Biochemist: The target is a phage-related protein from Legionella, possibly just one domain of it: MYLRKILTAVFYRKPNGIEPVRAWLKLLSKSDKKIIGEDIREVEYHWPIGMPKVKYLDKKLWEVRSDVTENKTARIFFTTDKNNMILLHGLFKKSRKTPPKDLEIAHERKDNALKSGGG

The starting nanobody, numbered sequentially along its chain, is: EVQLQASGGGLVQAGGSLRLSCAASGSLNDFTFMAWYRQSPGKERELVAKSDGDSTFYADSVKGRFTISNDAAKNTVDLQMNSLKPEDTAVYYCNAIIFRKDDDDNSQEDVWGQGTQVTVSS

Predicted complex (target, then binder):
Amino acid sequence: MYLRKILTAVFYRKPNGIEPVRAWLKLLSKSDKKIIGEDIREVEYHWPIGMPKVKYLDKKLWEVRSDVTENKTARIFFTTDKNNMILLHGLFKKSRKTPPKDLEIAHERKDNALKSGGG
Amino acid sequence: EVQLQASGGGLVQAGGSLRLSCAASGSLNDFTFMAWYRQSPGKERELVAKSDGDSTFYADSVKGRFTISNDAAKNTVDLQMNSLKPEDTAVYYCNAIIFRKDDDDNSQEDVWGQGTQVTVSS
């Protein structure tokens, strides 16, 4: 059976034009980027998908988790809008809980990304 | 606890139409994905359509002929099947995947309804 994308990953863009997840990914090693890219593709092709790969956090806020090199876990927050997977914020997690600042950033960017022009 | 009941199957001639309905008992949250699958004898169950009321996905074999729709007021998801072909003959199953907010590594709830037979004669 041929698989087709259910979602298309896109980068959240700030009003100043910067795409934070794209910028964050450019800082990572080739190996870590490959692992993360493969996990994002798994979400694109198999959405909806849950733990252990994707965690639902709150209304329309999701987190994809990637076990990358050097015993690091990358976490990328995203939301969905139509058939888009909008990548909002990325970090490496050193503790079980996501720092409150990073969660706040993710929620703010989600709300900004989901605003309708006709609202 | 969510339970699903599929209905609307039957016998129809090629080129005809049927509408399947899947009724849910229990609470469907904002992040509940409803889907229709089908299974022909001797074959694996295959996805037909998915929807959360906003995004939709259709298998290539049914795109343009089938339409999935949600009715939140009635807690139903329907599959309108037009231009039916003998190849569409199968038992059709509805499925719900319910994501609930939780404190840690909590999982989704994956619920299946009983199947409803669709038979398309040539």
């Amino acid at each position: 059976m041929y698989l087709r994308k259910i979602l298309t990953a896109v980068f959240y863009r700030k009003p100043n034009g910067i795409e934070p997840v794209r910028a964050w990914l450019k800082l990572l090693s080739k190996s870590d980027k490959k692992i993360i890219g493969e996990d994002i593709r798994e979400v694109e092709y198999h959405w909806p998908i849950g733990m252990p790969k994707v965690k639902y956090l709150d209304k329309k806020l999701w987190e994809v988790r990637s076990d990358v090199t050097e015993n690091k876990t990358a976490r990328i927050f995203f939301t969905t809008d139509k058939n888009n997977m909008i990548l909002l914020h990325g970090l490496f997690k050193k503790s079980r809980k996501t720092p409150p600042k990073d969660l706040e950033i993710a929620h703010e960017r989600k709300d900004n990304a989901l605003k309708s022009g006709g609202g | 606890e969510v339970q699903l009941q599929a209905s609307g199957g039957g016998l129809v001639q090629a080129g005809g139409s049927l509408r399947l309905s899947c009724a849910a008992s229990g609470s469907l949250n904002d992040f509940t994905f409803m889907a229709w699958y089908r299974q022909s004898p001797g074959k694996e169950r295959e996805l037909v359509a998915k929807s959360d009321g906003d995004s939709t996905f259709y298998a290539d074999s049914v795109k343009g002929r089938f339409t999935i729709s949600n009715d939140a007021a009635k807690n139903t998801v329907d599959l309108q099947m037009n231009s039916l072909k003998p190849e569409d003959t199968a038992v059709y199953y509805c499925n719900a995947i319910i994501f609930r907010k939780d404190d840690d590594d909590n999982s989704q709830e994956d619920v299946w309804g009983q199947g409803t037979q669709v038979t398309v004669s040539s």

Structural biologist: None of these binders has been made or tested, so every structure and binding effect is a prediction.

Biochemist: The first trial is R100→L/Q108→Y, in the binder's CDR3. R100 grazes target Y56, and Q108 grazes target G50 and M51. Would you expect this to destabilise the complex?

Structural biologist: Yes, it is likely destabilised. No reliable binding mode emerges, and such faint original contacts don't explain why.

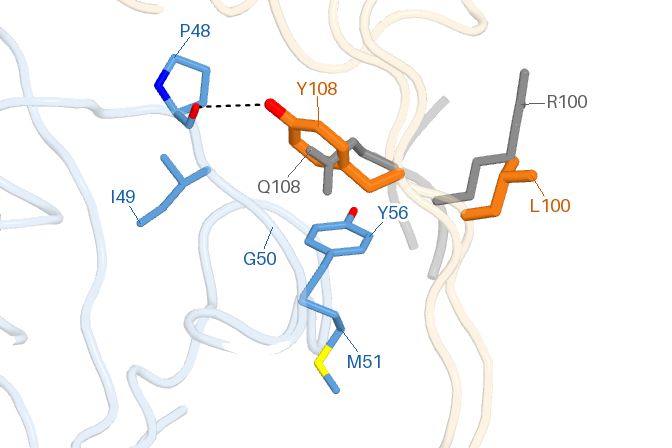
Q108→Y/R100→L near target G50, M51 and Y56, with old side chains gray, new ones orange and target residues blue. In every panel, a dashed line is a polar contact in that particular model; the text goes by what most predictions agree on, which may be fewer bonds.

Biochemist: Back to the start, then. CDR1's D30 has no lasting contact, while CDR2's S55 rests against target K82. What happens to affinity with D30→Y/S55→E?

Structural biologist: Predicted affinity falls, and the pose becomes uncertain. Glutamate might suit K82, but could be repelled by the target's neighbouring D81.

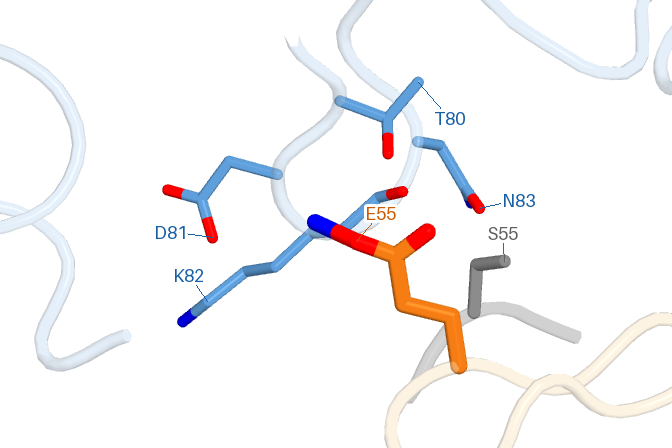
S55→E beside target D81, K82 and N83.

Biochemist: R100 brushes target Y56, and CDR3's D104 has no steady partner. Does the R100→I/D104→H variant hold on as well as before?

Structural biologist: No, it is predicted to hold less well, with no dependable pose. The original contacts offer no explanation.

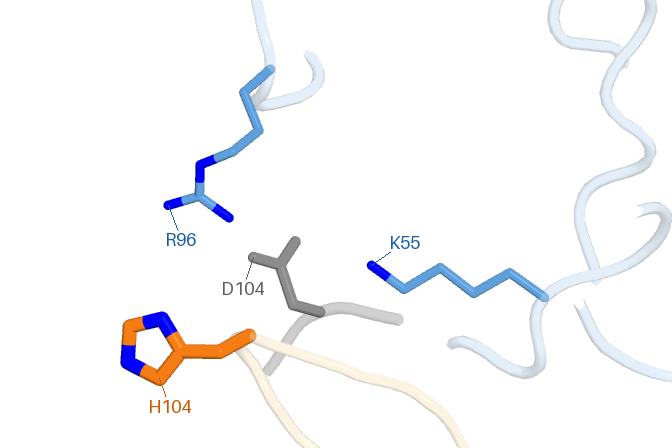
D104→H overlaid on the earlier pose, near target K55 and R96.

Biochemist: S55 meets target K82, and CDR3's F99 nestles among target P48, I49, G50, Y56 and W62. Is S55→P/F99→L going to bind worse?

Structural biologist: Yes, worse in the prediction, with no clear placement. Leucine may underfill that largely hydrophobic patch, or proline may distort CDR2.

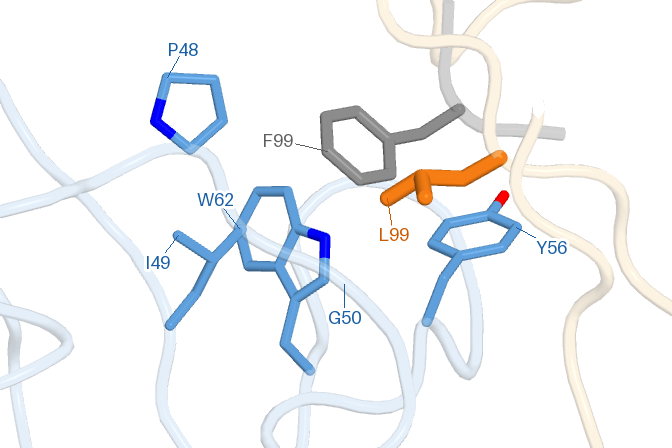
F99→L among target P48, I49, G50, Y56 and W62.

Biochemist: CDR1's F33 lies against target W47 and P48, and CDR2's F57 against target R4 and I6. Is binding lost with F33→N/F57→Y?

Structural biologist: Yes, predicted binding declines and the pose is unresolved. Small, polar asparagine seems a poor partner for tryptophan and proline rings, though tyrosine's added hydroxyl could also matter.

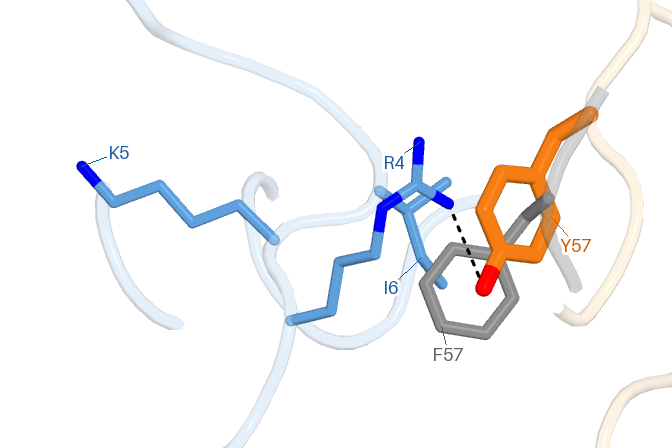
F57→Y beside target R4, K5 and I6.

Biochemist: Take F99 again, in its patch around target P48 and W62, and the unpartnered D104. Is binding enhanced by F99→E/D104→N?

Structural biologist: No, it is computed to diminish, leaving no trustworthy pose. Burying a carboxylate there is probably costly, though position 104 changes too.

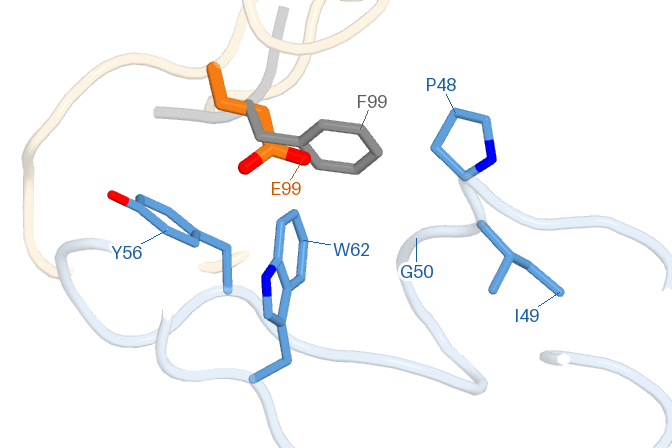
F99→E overlaid on the earlier pose, among target P48, Y56 and W62.

Biochemist: Would you expect F33→W/F57→L to destabilise the complex? Those phenylalanines cover target W47 and P48, and target R4 and I6, respectively.

Structural biologist: Yes, it is likely destabilised, without a well-defined pose. Both replacements are hydrophobic, so shape may be responsible; tryptophan could be too large at 33.

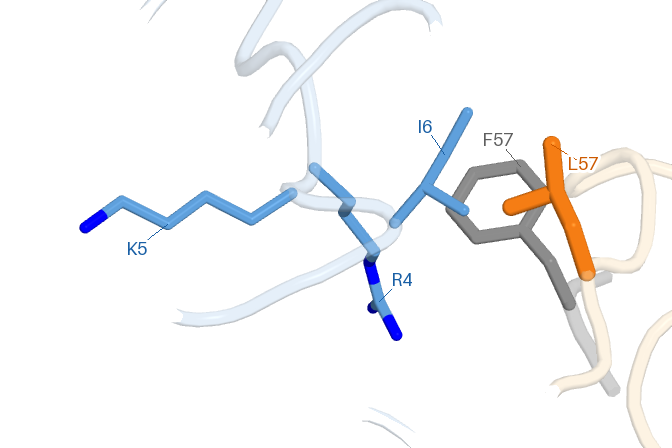
F57→L beside target R4, K5 and I6.

Biochemist: R100 skims target Y56, while CDR3's K101 lies along it and forms a salt bridge with target D58. What does R100→L/K101→H do to affinity?

Structural biologist: Predicted affinity falls, with no convincing pose. Shorter, mostly neutral histidine would probably forfeit the salt bridge, but R100→L also appears in an earlier setback.

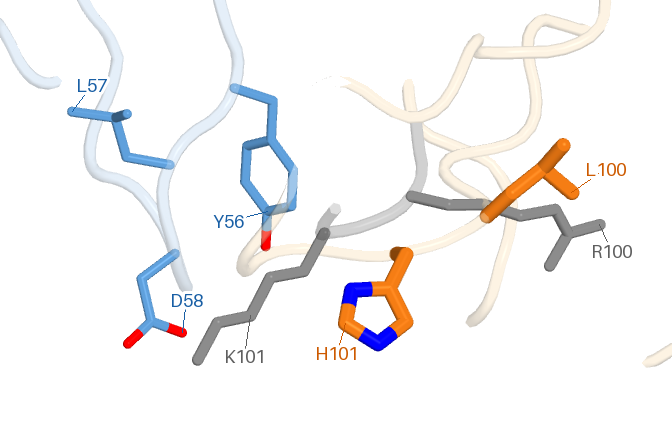
K101→H/R100→L overlaid on the earlier pose, beside target Y56, L57 and D58.

Biochemist: D30 has no steady contact, and CDR3's D105 touches target M51. Does D30→Y/D105→E hold on as well as the starting design?

Structural biologist: Yes, about as well in the prediction, so the running best is unchanged. Neither new residue finds a steady partner, but binder D102 gains a salt bridge with target K55 and a backbone hydrogen bond with target Y56, perhaps offsetting the loss of M51. With D30→Y tolerated here, S55→E looks the likelier culprit earlier.

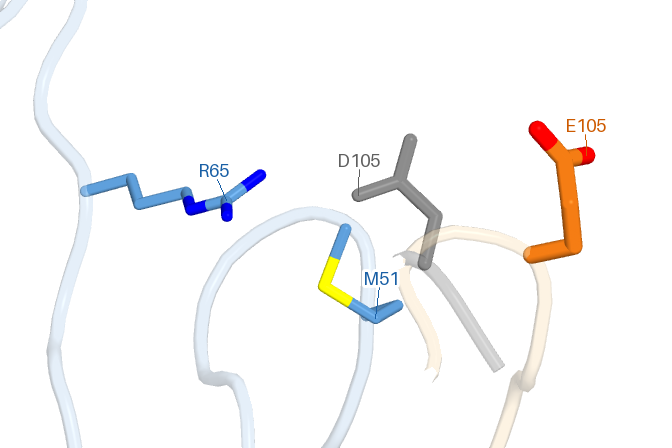
D105→E near target M51 and R65.

Biochemist: Is F33→V/R100→Y going to bind worse? F33 sits on target W47 and P48, and R100 only brushes target Y56.

Structural biologist: Yes, it is predicted to bind worse, and its placement is uncertain. Valine may be too short to replace the ring's packing.

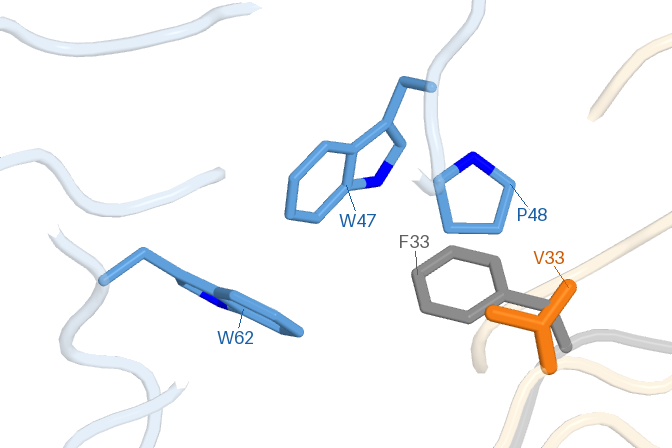
F33→V near target W47, P48 and W62.

Biochemist: CDR1's F31 leans on target Y56 and W62, both in strands, and Q108 grazes target G50 and M51. Is binding lost with F31→E/Q108→T?

Structural biologist: No, predicted binding improves, making this the running best. E31 keeps both aromatic contacts, reaches target K59 and hydrogen-bonds to the backbone of target K60. T108 settles against target G50, and F33 adds target W62, though binder T56 loses its backbone hydrogen bond to target N83. Glutamate plausibly suits this lysine-bordered edge, but either mutation could account for the gain.

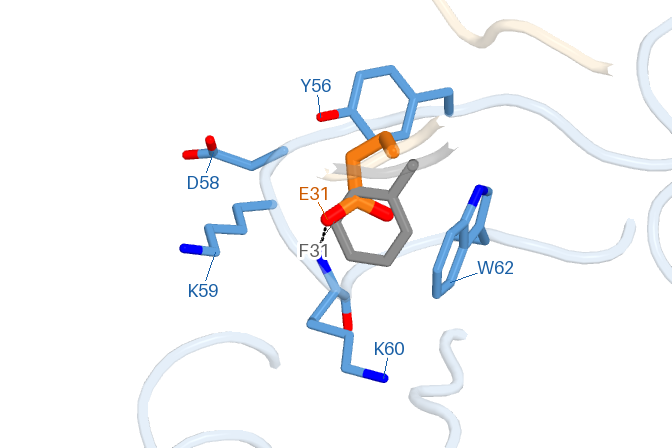
F31→E among target Y56, K59, K60 and W62.

Biochemist: In that design, F33 touches target W47, P48 and W62. CDR2's K50 touches target I6 and P48 and hydrogen-bonds to target W47's backbone. Is binding enhanced by F33→I/K50→M?

Structural biologist: No, it is predicted to diminish. I33 keeps W47 and P48 but misses W62, while M50 meets I6, W47 and P48 without the hydrogen bond. Binder E31 also loses target W62, and F99 loses target I49. A new salt bridge from binder D52 to target K60 apparently cannot compensate.

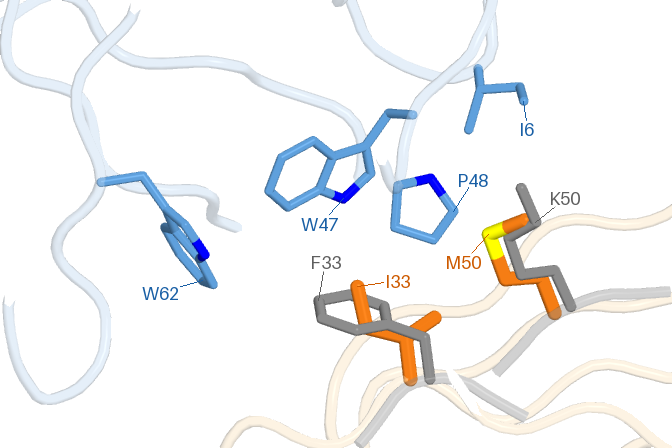
K50→M/F33→I near target I6, W47, P48 and W62.

Biochemist: On the same running best, S55 touches target K82 and R100 skims target Y56. Would you expect S55→F/R100→Y to destabilise the complex?

Structural biologist: No, it is likely stabilised, and both mutations are carried forward. F55 spans target I6, W47, K82 and N83, and binder T56 regains its bond to N83. Y100 still only grazes target Y56, so I suspect the phenylalanine, covering hydrophobic surface that serine cannot reach, though it isn't tried alone.

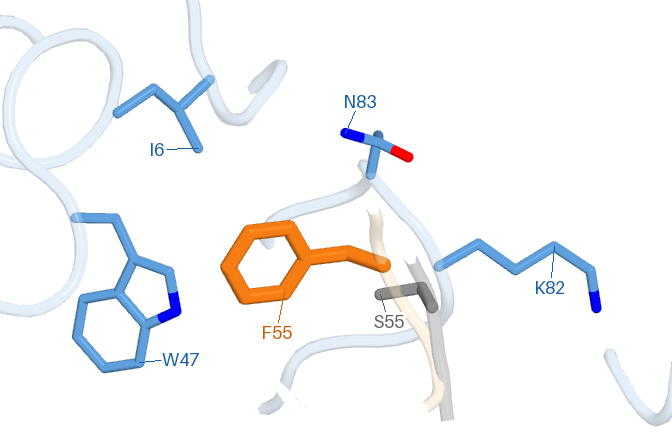
S55→F among target I6, W47, K82 and N83.

Biochemist: Now K50 touches target I6 and bonds to target W47's backbone, while F57 covers target R4 and I6. What happens to affinity with K50→R/F57→V?

Structural biologist: Predicted affinity holds about steady, so neither mutation is kept. R50 touches target P48 but lacks the hydrogen bond, V57 retains only I6, and F55 trades target K82 for L7. These changes may roughly balance.

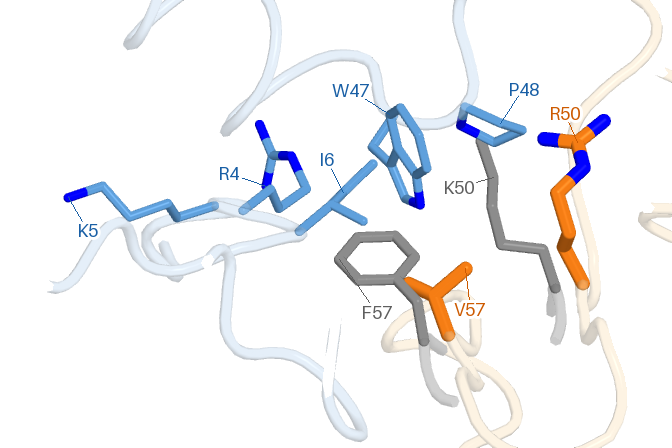
K50→R/F57→V near target R4, I6, W47 and P48.

Biochemist: CDR2's T56 makes a backbone hydrogen bond to target N83, and F57 still covers target R4 and I6. Does T56→L/F57→V hold on as well as the running best?

Structural biologist: Yes, and it is predicted to hold even better. L56 keeps that bond, V57 touches I6, K50 adds target P48, and F55 again trades K82 for L7. Compared with the previous trial, either leucine or retaining K50 could make the difference; leucine itself shows no new contact to explain it.

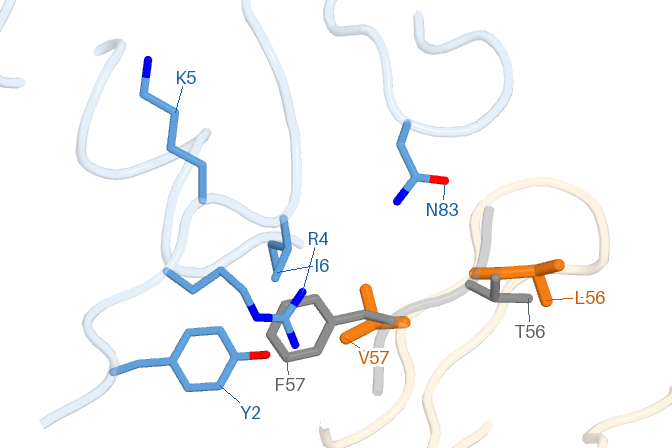
F57→V/T56→L near target R4, I6 and N83.

Biochemist: Which design is best overall?

Structural biologist: That last one, carrying F31→E/S55→F/T56→L/F57→V/R100→Y/Q108→T. It has a confidently modelled interface and is predicted to bind far better than the start: EVQLQASGGGLVQAGGSLRLSCAASGSLNDETFMAWYRQSPGKERELVAKSDGDFLVYADSVKGRFTISNDAAKNTVDLQMNSLKPEDTAVYYCNAIIFYKDDDDNSTEDVWGQGTQVTVSS

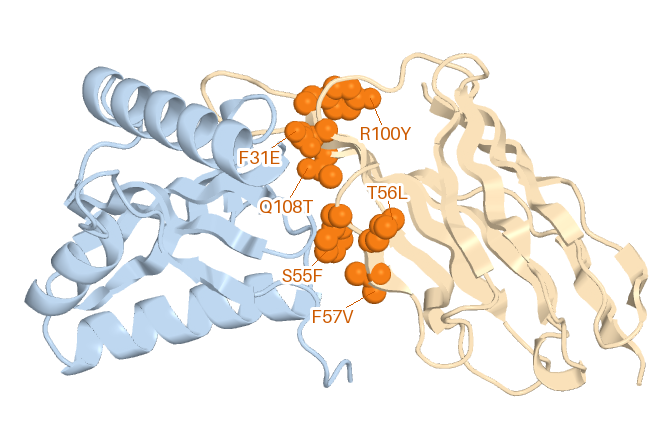
The final complex, with the target pale blue, the binder pale orange and side chains differing from the start as orange spheres.

Biochemist: So what does this target want from a binder?

Structural biologist: The predictions favor phenylalanines at binder positions 33 and 99, covering the target's P48 and neighbouring aromatic rings, and another at 55, against target I6, L7 and W47. Valine suffices at 57, and 56 bonds through its backbone. Around that core, they favor polar partners: binder E31 and D54 for target K60, binder K101 for target D58, and a hydrogen-bond donor such as K50 for target W47's backbone.

They argue against replacing F33, F99 or K101, or putting glutamate or proline at 55. Every mutation comes paired with another, however, so these individual preferences remain inferences.